# Mutations in an antibody Fv against a bacterial SMI1/KNR4 family protein

The surface covered by the antibody Fv in this study runs across one face of a bacterial SMI1/KNR4 family protein. At its centre lies the target loop around Trp86, flanked by Thr87, Pro88 and Gly90. To one side is a patch formed by Lys39, Phe41 and Asn46; to the other, a helix carries Asp110, Glu113 and Trp114. Aromatic surface, exposed backbone and negative charge therefore sit close together.

Target sequence: MNNYQELLPTGYQWVKKQSIFGYEPFSQLQPWYLLSEEKIFWVHKNWRTDKKILVFAQRQDCDSLAGINFDENLNEFNEIYLIQGWTPEGFEIIETYKTFWEWFKSVIDDIQEWVEVE

In the starting design, VH covered the Trp86 loop, the Phe41 patch and part of the acidic helix. VL sat over Trp114, the chain end beyond it, and the loop containing Phe26 and Gln30. Residues are numbered sequentially along each chain as shown.

Starting design: VH: EVQLVESGGGLVKPGGSLRLSCAASGFTLSNALMNWVRQAPGKGLEWVGRIGPPYPPQPTDYAAPVKGRFTISRDDSKNTLYLQMNSLKSEDTAVYYCTTRRYIYRTRITEDYWGQGTLVTVSS VL: QSVLTQPPSVSGAPGQRVTISCTGSSSNIGGGNQVYWYQQLPGTAPKLIIYGNNRRASGVPDRFSASKSGPSASLAITGLQAEDEADYYCQSYDFSPETPLVFGTGTKVTVL

In silico complex, binder last:
């Protein structure tokens, strides 16, 4: 069992504790799904890159992922990267959030867009 | 430019097997969520299955009529998606499409890409 | 297997308005999932015309519009033109593990 718990930000821990999470077939954060513990992964261990990013969330409708940037230090939480795998090179970082909460606010914006009717 | 090109369709007897290919260009297929969709002659669109990136690990999903008979796979070195079809039935006769959806996060625009399709005919 | 229900056909004269209904359930559209619309000309792959319930894809004229209410969605074509004669499909996501990507039954639009 991986011990990601100490690496995940306080905001993530709070959201998880509230049972505000989701997997197939349903997510309370639709279109975002938080990854189950066995699916959380390191980019540098599984993709062709040296970037130390711990991926913890994905979109249901496309290849966008959210991950925590661990610069050269694996013991600090920092920025959240929005990652998209839509390039010939494999993936790109398409957005950066200073905190987990800034990313989570963007999740709320995505939920609004997902459900909005005009 | 994104392109998807299916191949490998043809005539096959019931109980037979066939492997379809979907060659991708303009993006890295192994990082995309890919679907197979089929359309029987004169009928509507029907989802067949999907495969996501290997990380995060996700099960490959299949529609009930094909589960256990069809297998989706990919070859990252060839940027190619496959549909292995076994134990084929007459109701599997259809044009088969590979398709993917891109959401451009900064502009909130969704784009779909479809191949031209390849016809599979299952007939005695 | 989950399916979105559409009328088999609708027709109108040039310049008229036609609407195409798409009825789902609480497991898809009614559960808050987005609706997409496809136009399919004979012998071709489907082309996305509406995404995100009501947004037109690039190059799609503004006489195409769409809306969603509860478990149902609607595509409207105003100023109907001969080139609009095609098959139209709605599409959404379903919470069923058997059909996460669900299509409508399809509607043939005929221009009289």
């Amino acid at each position: 069992m991986n011990n990601y718990q100490e690496l995940l930000p306080t905001g993530y821990q709070w959201v998880k504790k509230q049972s505000i999470f989701g997997y197939e077939p349903f997510s309370q954060l639709q279109p975002w799904y938080l990854l189950s513990e066995e699916k959380i992964f390191w980019v540098h261990k599984n993709w062709r890159t040296d970037k130390k990013i711990l991926v913890f969330a994905q979109r249901q409708d496309c290849d966008s992922l959210a991950g925590i940037n661990f610069d050269e230090n694996l013991n600090e939480f920092n920025e959240i990267y929005l990652i998209q795998g839509w390039t010939p090179e494999g993936f790109e970082i398409i957005e950066t959030y200073k905190t987990f909460w800034e990313w989570f606010k963007s999740v709320i914006d995505d939920i609004q867009e997902w459900v909005e009717v005009e | 430019e994104v392109q998807l090109v299916e191949s490998g369709g043809g005539l096959v007897k019931p109980g037979g097997s066939l492997r379809l290919s979907c060659a991708a260009s303009g993006f890295t297929l192994s990082n995309a969520l890919m679907n197979w969709v089929r359309q029987a002659p004169g009928k509507g669109l029907e989802w067949v299955g999907r495969i996501g990136p290997p990380y995060p690990p996700q099960p490959t999903d299949y529609a009930a009529p094909v589960k256990g008979r069809f297998t989706i796979s990919r070859d990252d070195s060839k940027n190619t998606l496959y549909l292995q079809m076994n134990s084929l039935k007459s109701e599997d006769t259809a044009v088969y499409y590979c398709t993917t959806r891109r959401y451009i996060y900064r502009t909130r625009i969704t784009e779909d890409y479809w191949g031209q399709g390849t016809l599979v005919t299952v007939s005695s | 297997q989950s399916v979105l229900t559409q009328p088999p056909s609708v027709s109108g004269a040039p310049g008229q308005r036609v609407t195409i209904s798409c009825t789902g359930s609480s497991s898809n559209i009614g559960g808050g999932n987005q609706v997409y619309w496809y136009q399919q000309l004979p012998g071709t792959a489907p082309k996305l015309i509406i995404y995100g319930n009501n947004r037109r894809a690039s190059g799609v004229p503004d006489r195409f519009s769409a809306s969603k209410s509860g478990p149902s969605a609607s595509l409207a074509i105003t100023g109907l033109q001969a080139e609009d004669e095609a098959d139209y499909y709605c599409q959404s996501y379903d919470f069923s593990p058997e059909t996460p990507l669900v299509f409508g039954t399809g509607t043939k639009v005929t221009v009289l």

All structures came from modelling, and the effects on binding were predicted from those modelled interfaces; nothing was measured. Each design was built on the running best, which changed only when a design was predicted to improve on it.

## 1. VH N31F

Asn31 lies in CDR-H1. In the starting design it packed against the target's Gly85 and Gly90, and its side chain hydrogen-bonded to the backbone of Gly90. The mutation replaced this small polar residue with a large aromatic one.

The design came out ahead in the prediction and became the running best. Phe31 gave up the hydrogen bond but kept both glycine contacts and added packing on Trp47. Its larger aromatic surface probably suited the neighbouring tryptophan better than a short amide did.

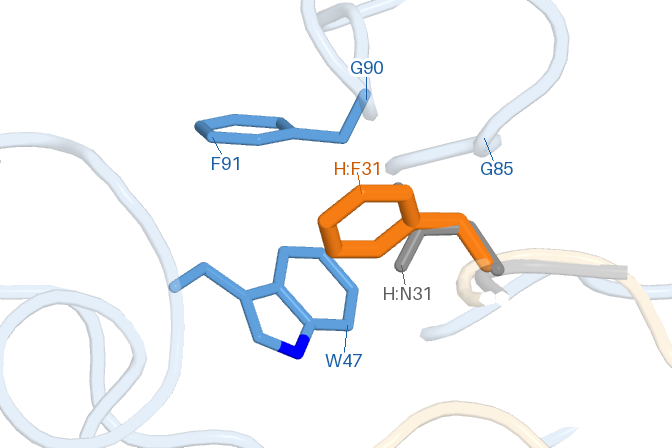
VH N31F, with the old side chain in gray, the new one in orange, and target residues Trp47, Gly85, Gly90 and Phe91 in blue. These views use one predicted model apiece and draw its polar contacts as dashes; the description keeps to bonds found in a majority of the models.

## 2. VH F27N

Phe27, at the start of CDR-H1, packed on the target's Trp86. This mutation ran the opposite way in chemistry, exchanging an aromatic side chain for a compact polar one.

A large predicted gain followed, and F27N was carried forward together with N31F. Asn27 still packed on Trp86, now also touched Thr87 and Pro88, and its side chain hydrogen-bonded to the backbone of Trp86. VH Leu4 and Ala24 came into contact with Trp86 as well, while Phe31 reached Phe41. The likely advantage of asparagine is its polarity, which let it satisfy exposed backbone that phenylalanine could only pack beside.

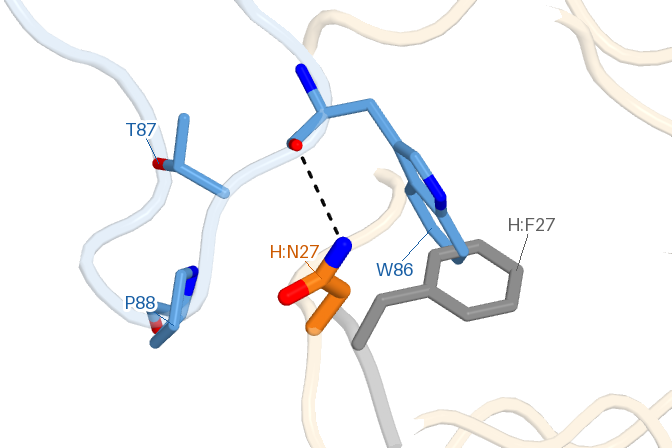
VH F27N beside target residues Trp86, Thr87 and Pro88.

## 3. VH F31T

This design returned to position 31, where Phe31 now packed broadly on the target's Phe41, Val43, Asn46, Trp47, Leu65, Gly85 and Phe91. Threonine is much smaller, and it is polar.

The mutation was predicted to be roughly neutral, so the running best kept Phe31. Thr31 touched only Trp47, and nearby packing by VH Thr28, Ser30 and Pro53 thinned out, although Thr28 gained a side-chain hydrogen bond to the backbone of Thr87. The contacts alone would have suggested a clearer loss. Phenylalanine's wide reach at this position may therefore matter less than it appears.

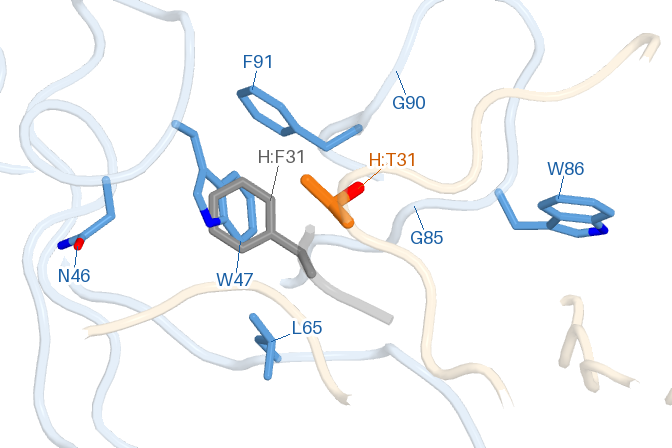
VH F31T and the surrounding target residues, including Asn46, Trp47, Leu65 and Phe91.

## 4. VH Y105M

Tyr105 sits in CDR-H3. Its ring packed on the target's Arg59, Leu82, Ile94 and Asp110, and its side chain hydrogen-bonded to Arg59 and Asp110. Methionine is apolar and flexible, with neither the ring nor the hydroxyl.

The modelled interface deteriorated greatly, and the running best was unchanged. Met105 could not be placed reliably, so its new contacts cannot be described. The loss is nonetheless consistent with a site that uses both the aromatic and the polar character of tyrosine.

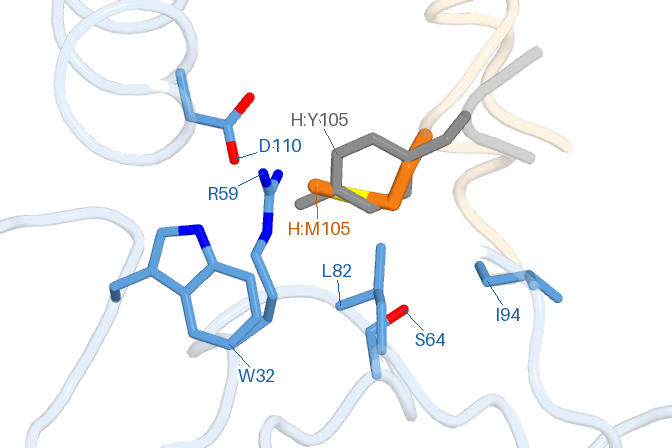
VH Y105M near target residues Arg59, Leu82, Ile94 and Asp110.

## 5. VL Q34D

Gln34, in CDR-L1, packed on the target's Trp114 and used its side chain to hydrogen-bond to the backbone of Glu113. The mutation to aspartate shortened the side chain and replaced a neutral amide with a negative charge.

It is expected to reduce affinity, so Gln34 was retained. Asp34 still packed on Trp114, but the hydrogen bond to Glu113 was gone. A negative charge next to an acidic target residue is a plausible reason for the setback.

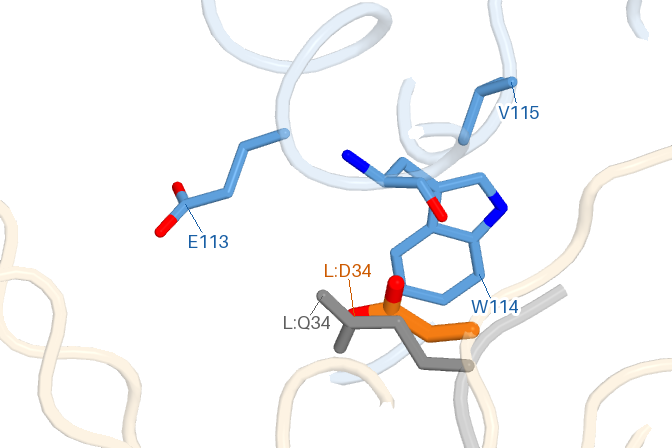
VL Q34D with target residues Glu113, Trp114 and Val115.

## 6. VH Y105F

Here Tyr105 was tested again, with its packing and its hydrogen bonds to Arg59 and Asp110 as before. Phenylalanine preserves the ring and removes only the hydroxyl, making this a narrower test than methionine.

The design fell behind the running best in the prediction, which therefore still carried Tyr105. Phe105 packed on Leu82 alone and formed no hydrogen bonds. Elsewhere, VH Arg50 gained a salt bridge with the target's Glu24, and VH Arg106 gained one with Glu95, yet these did not rescue the prediction. The hydroxyl probably contributes here, since a ring by itself was not enough.

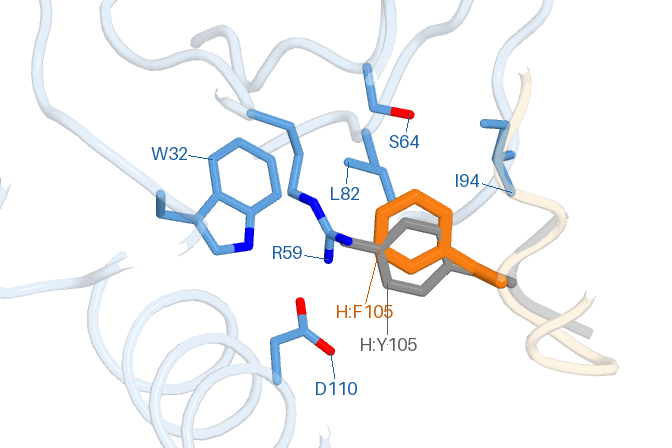
VH Y105F and nearby target residues Arg59, Leu82, Ile94 and Asp110.

## 7. VH N27I

Asn27 was hydrogen-bonded through its side chain to the backbone of the target's Trp86 and packed on Trp86, Thr87 and Pro88. Isoleucine is bulkier and wholly apolar.

A large predicted loss resulted, and Asn27 stayed. Ile27 kept only its packing on Trp86. VH Leu4 and Ala24 lost their contacts with the same tryptophan, and Thr28 exchanged its backbone pairing with Thr87 for a side-chain hydrogen bond to that residue's backbone. An apolar side chain could not replace the polar contact, which is the likeliest reason for the decline.

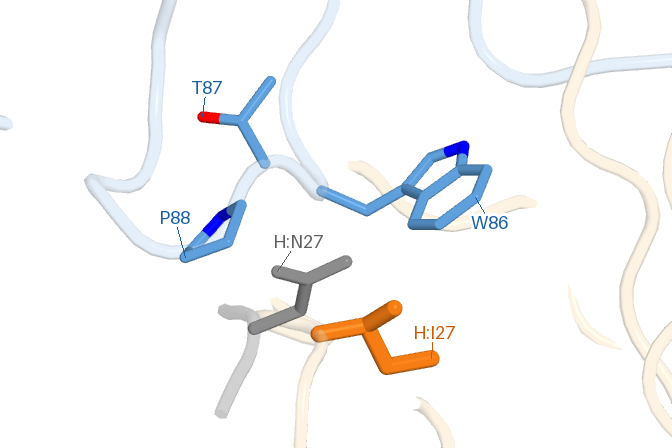
VH N27I against target residues Trp86, Thr87 and Pro88.

## 8. VH L29N

Leu29, also in CDR-H1, packed on the target's Trp86. The mutation placed an amide where there had been an apolar side chain.

This was predicted to be strongly deleterious, leaving the running best as it was. Asn29 made only marginal contact with Trp86 and Thr87. The neighbouring Asn27 lost its hydrogen bond to the Trp86 backbone, and VH Leu4 and Ala24 moved out of contact with that residue; a new contact between VH Ala32 and the target's Asp63 was small recompense. Asparagine, so useful at position 27, was probably too polar for a position that packs against tryptophan.

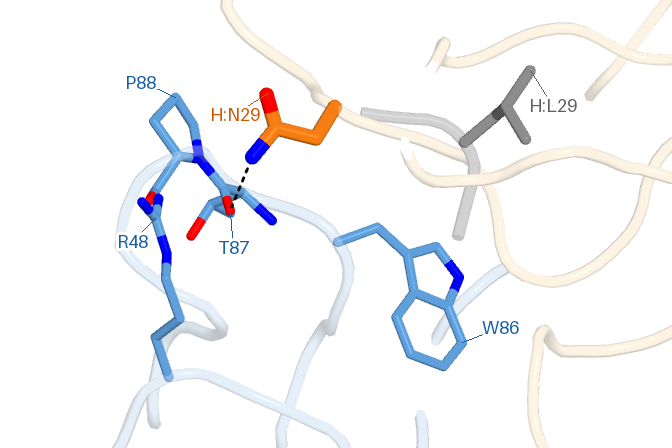
VH L29N, with the old binder laid onto the new pose, near target residues Trp86, Thr87 and Pro88.

## 9. VH N27F/F31T

Two CDR-H1 positions changed together. Asn27 held the backbone of the target's Trp86 and packed on Trp86, Thr87 and Pro88, while Phe31 covered the area from Phe41 to Phe91.

The pair came out far behind in the prediction, and neither mutation was kept. Phe27 packed on Trp86 without the hydrogen bond. Thr31 packed on Trp47, Gly85 and Gly90, and its side chain hydrogen-bonded to the backbone of both glycines. VH Leu4 and Ala24 again lost Trp86. Because F31T alone had been about neutral, the lost polarity at position 27 is the likelier source of the decline, though this design did not isolate it.

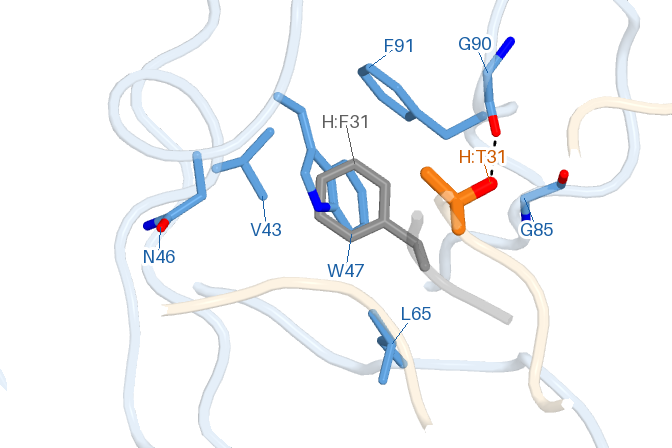
VH F31T from the N27F/F31T design, with target residues including Asn46, Trp47, Gly85 and Gly90.

## 10. VH I104P

Ile104 lies in CDR-H3 between two tyrosines, and it made only slight contact with the target's Gln84. Proline is smaller in side-chain reach and stiffens the backbone.

The modelled interface deteriorated sharply, so Ile104 remained. Pro104 had no reliable placement, and the few contacts of the original residue do not explain so large an effect. A disturbed loop shape is possible, but the model does not establish it.

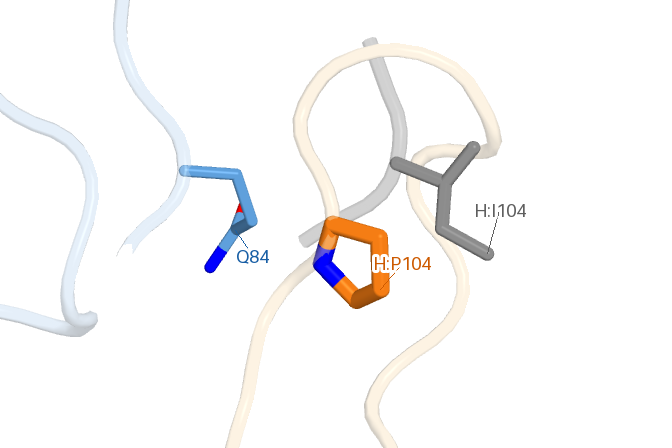
VH I104P near target residue Gln84.

## 11. VH R101Y/VL G32A

This design joined a CDR-H3 mutation to one in CDR-L1. VH Arg101 packed on the target's Cys62 and paired with Asp63 backbone to backbone. VL Gly32 lay at the edge of Trp114 and Val115.

Together the mutations are expected to reduce affinity severely, and both were dropped. Tyr101 was left with a marginal approach to Asp61, whereas VL Ala32 gained a backbone hydrogen bond to Trp114. Several CDR-H1 contacts with Trp47 and Phe41 also disappeared. Loss of the pairing with Asp63 may have contributed, but the two mutations cannot be separated.

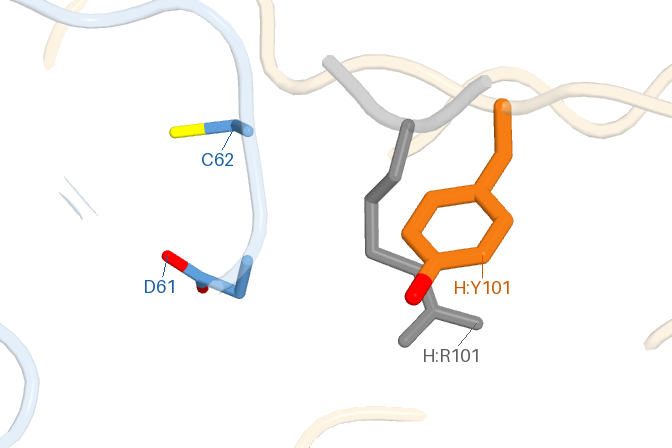
VH R101Y from the R101Y/G32A design, with target residues Asp61 and Cys62.

## 12. VH Y105F/VL S96F

The hydroxyl-removing mutation at VH Tyr105 reappeared, this time alongside a change in CDR-L3. Tyr105 had its packing and its hydrogen bonds to Arg59 and Asp110; VL Ser96 had no steady contact with the target.

A large predicted loss left the running best in place. Phe105 packed on Leu82, Ile94, Glu95 and Asp110 but again lacked hydrogen bonds, and VL Phe96 only grazed Pro25 and Phe26. New salt bridges from VH Arg106 to Glu95 and from VH Arg108 to Asp110 did not compensate. The missing hydroxyl fits the earlier Y105F result; the added aromatic on VL gave no sign of helping, though its own effect was not isolated.

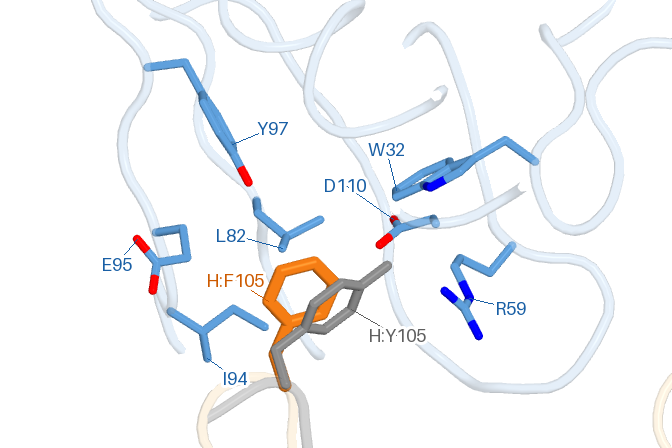
VH Y105F from the Y105F/S96F design, near target residues Arg59, Leu82, Ile94 and Asp110.

## 13. VH S30V/R102H

Both mutations were in VH. Ser30, in CDR-H1, packed on the target's Trp47. Arg102, in CDR-H3, packed on Asp63, Gln84 and Trp86 and hydrogen-bonded to Gln84.

The pair was predicted to be beneficial, and both mutations entered the running best. Val30 remained against Trp47. His102 kept the same three packing partners and exchanged the hydrogen bond to Gln84 for one to Asp63. Apolar valine beside tryptophan and polar histidine beside aspartate are both chemically reasonable, but the gain belongs to the pair and cannot be divided between them.

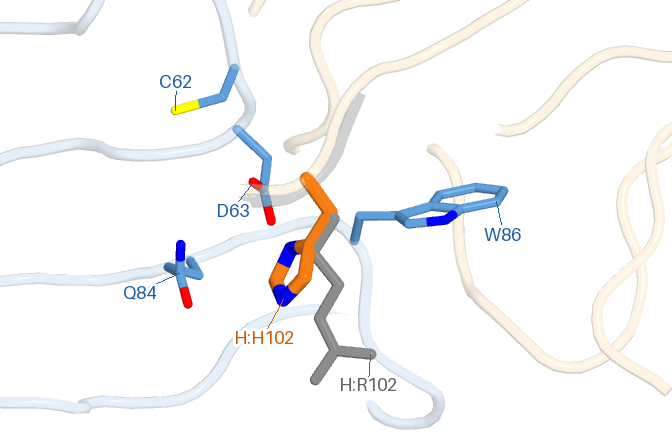
VH R102H from the S30V/R102H design, with target residues Cys62, Asp63, Gln84 and Trp86.

## 14. VH F31V/Y55F

The last design altered two aromatic residues of VH. Phe31 packed on the target's Phe41, Val43, Asn46, Trp47 and Phe91. Tyr55, in CDR-H2, packed on Lys39 and Phe41.

The prediction put this design far behind, so the running best kept both residues. The whole pose shifted. Val31 had no steady contact with the target, while Phe55 packed on Phe41, Asn46, Trp47 and Trp86. VH Val2, Leu4 and Ala24 all lost Trp86. Valine's smaller, non-aromatic side chain may have weakened the hold on this patch, but the shift and the paired change prevent a firm assignment.

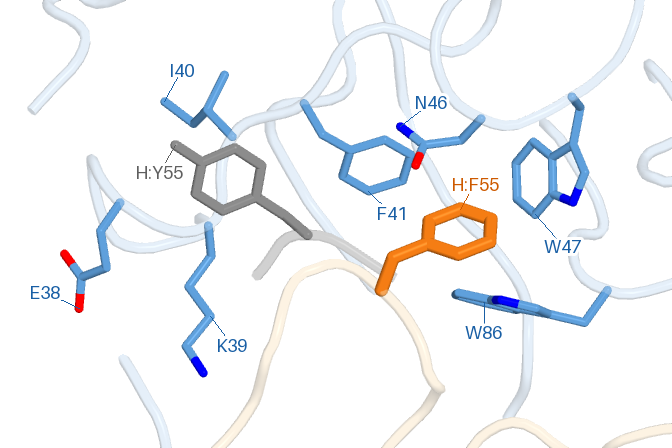
VH Y55F from the F31V/Y55F design, with target residues including Lys39, Phe41, Asn46 and Trp47.

## The overall best design

The best design overall was the one reached with S30V/R102H. It carried four mutations relative to the start, all in VH: F27N, S30V, N31F and R102H. Its predicted improvement over the starting design was large, and the model placed its interface with confidence.

Final design: VH: EVQLVESGGGLVKPGGSLRLSCAASGNTLVFALMNWVRQAPGKGLEWVGRIGPPYPPQPTDYAAPVKGRFTISRDDSKNTLYLQMNSLKSEDTAVYYCTTRHYIYRTRITEDYWGQGTLVTVSS VL: QSVLTQPPSVSGAPGQRVTISCTGSSSNIGGGNQVYWYQQLPGTAPKLIIYGNNRRASGVPDRFSASKSGPSASLAITGLQAEDEADYYCQSYDFSPETPLVFGTGTKVTVL

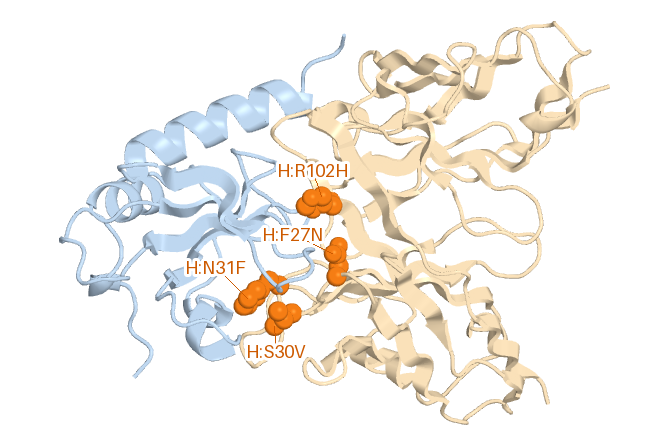
The whole final complex, with the target in pale blue, the binder in pale orange, and the side chains that differ from the start as orange spheres.

## What this target wants from a binder

The predictions favor a VH-centred interface built around the target's Trp86. At VH position 27, a compact polar side chain that can hydrogen-bond to the Trp86 backbone is favored; isoleucine was strongly disfavored, and phenylalanine fared poorly both as the starting residue and when restored alongside F31T. Two positions further on, the preference reverses: apolar Leu29 packs on the tryptophan, and asparagine there is best avoided.

Position 31 is more tolerant. Phenylalanine improved on asparagine in the first design, yet threonine later performed about as well. Valine appeared only with Y55F, so its poor showing is not a verdict on valine alone. Tyr55 is a sensible residue to keep against Lys39 and Phe41, with the same doubt.

In CDR-H3, Tyr105 has the firmest support: the predictions favor its ring and hydroxyl together near Arg59, Leu82 and Ile94. Proline at position 104 should be avoided, even though the contacts do not say why. Histidine at 102, near Asp63, and valine at 30, against Trp47, are favored as a pair. Keeping Arg101 is the cautious choice, since its replacement was tested only together with a VL mutation.

Toward the acidic helix, VH Arg108 and VL Arg55 form modelled salt bridges with Glu113. Neither was mutated, so their importance is inferred from charge alone. VL Gln34 suits the same area as a neutral, polar residue against Trp114 and the Glu113 backbone, where aspartate was disfavored. Overall, the predictions favor apolar or aromatic packing on the exposed tryptophans, polar side chains where target backbone is open, and no added negative charge beside Glu113.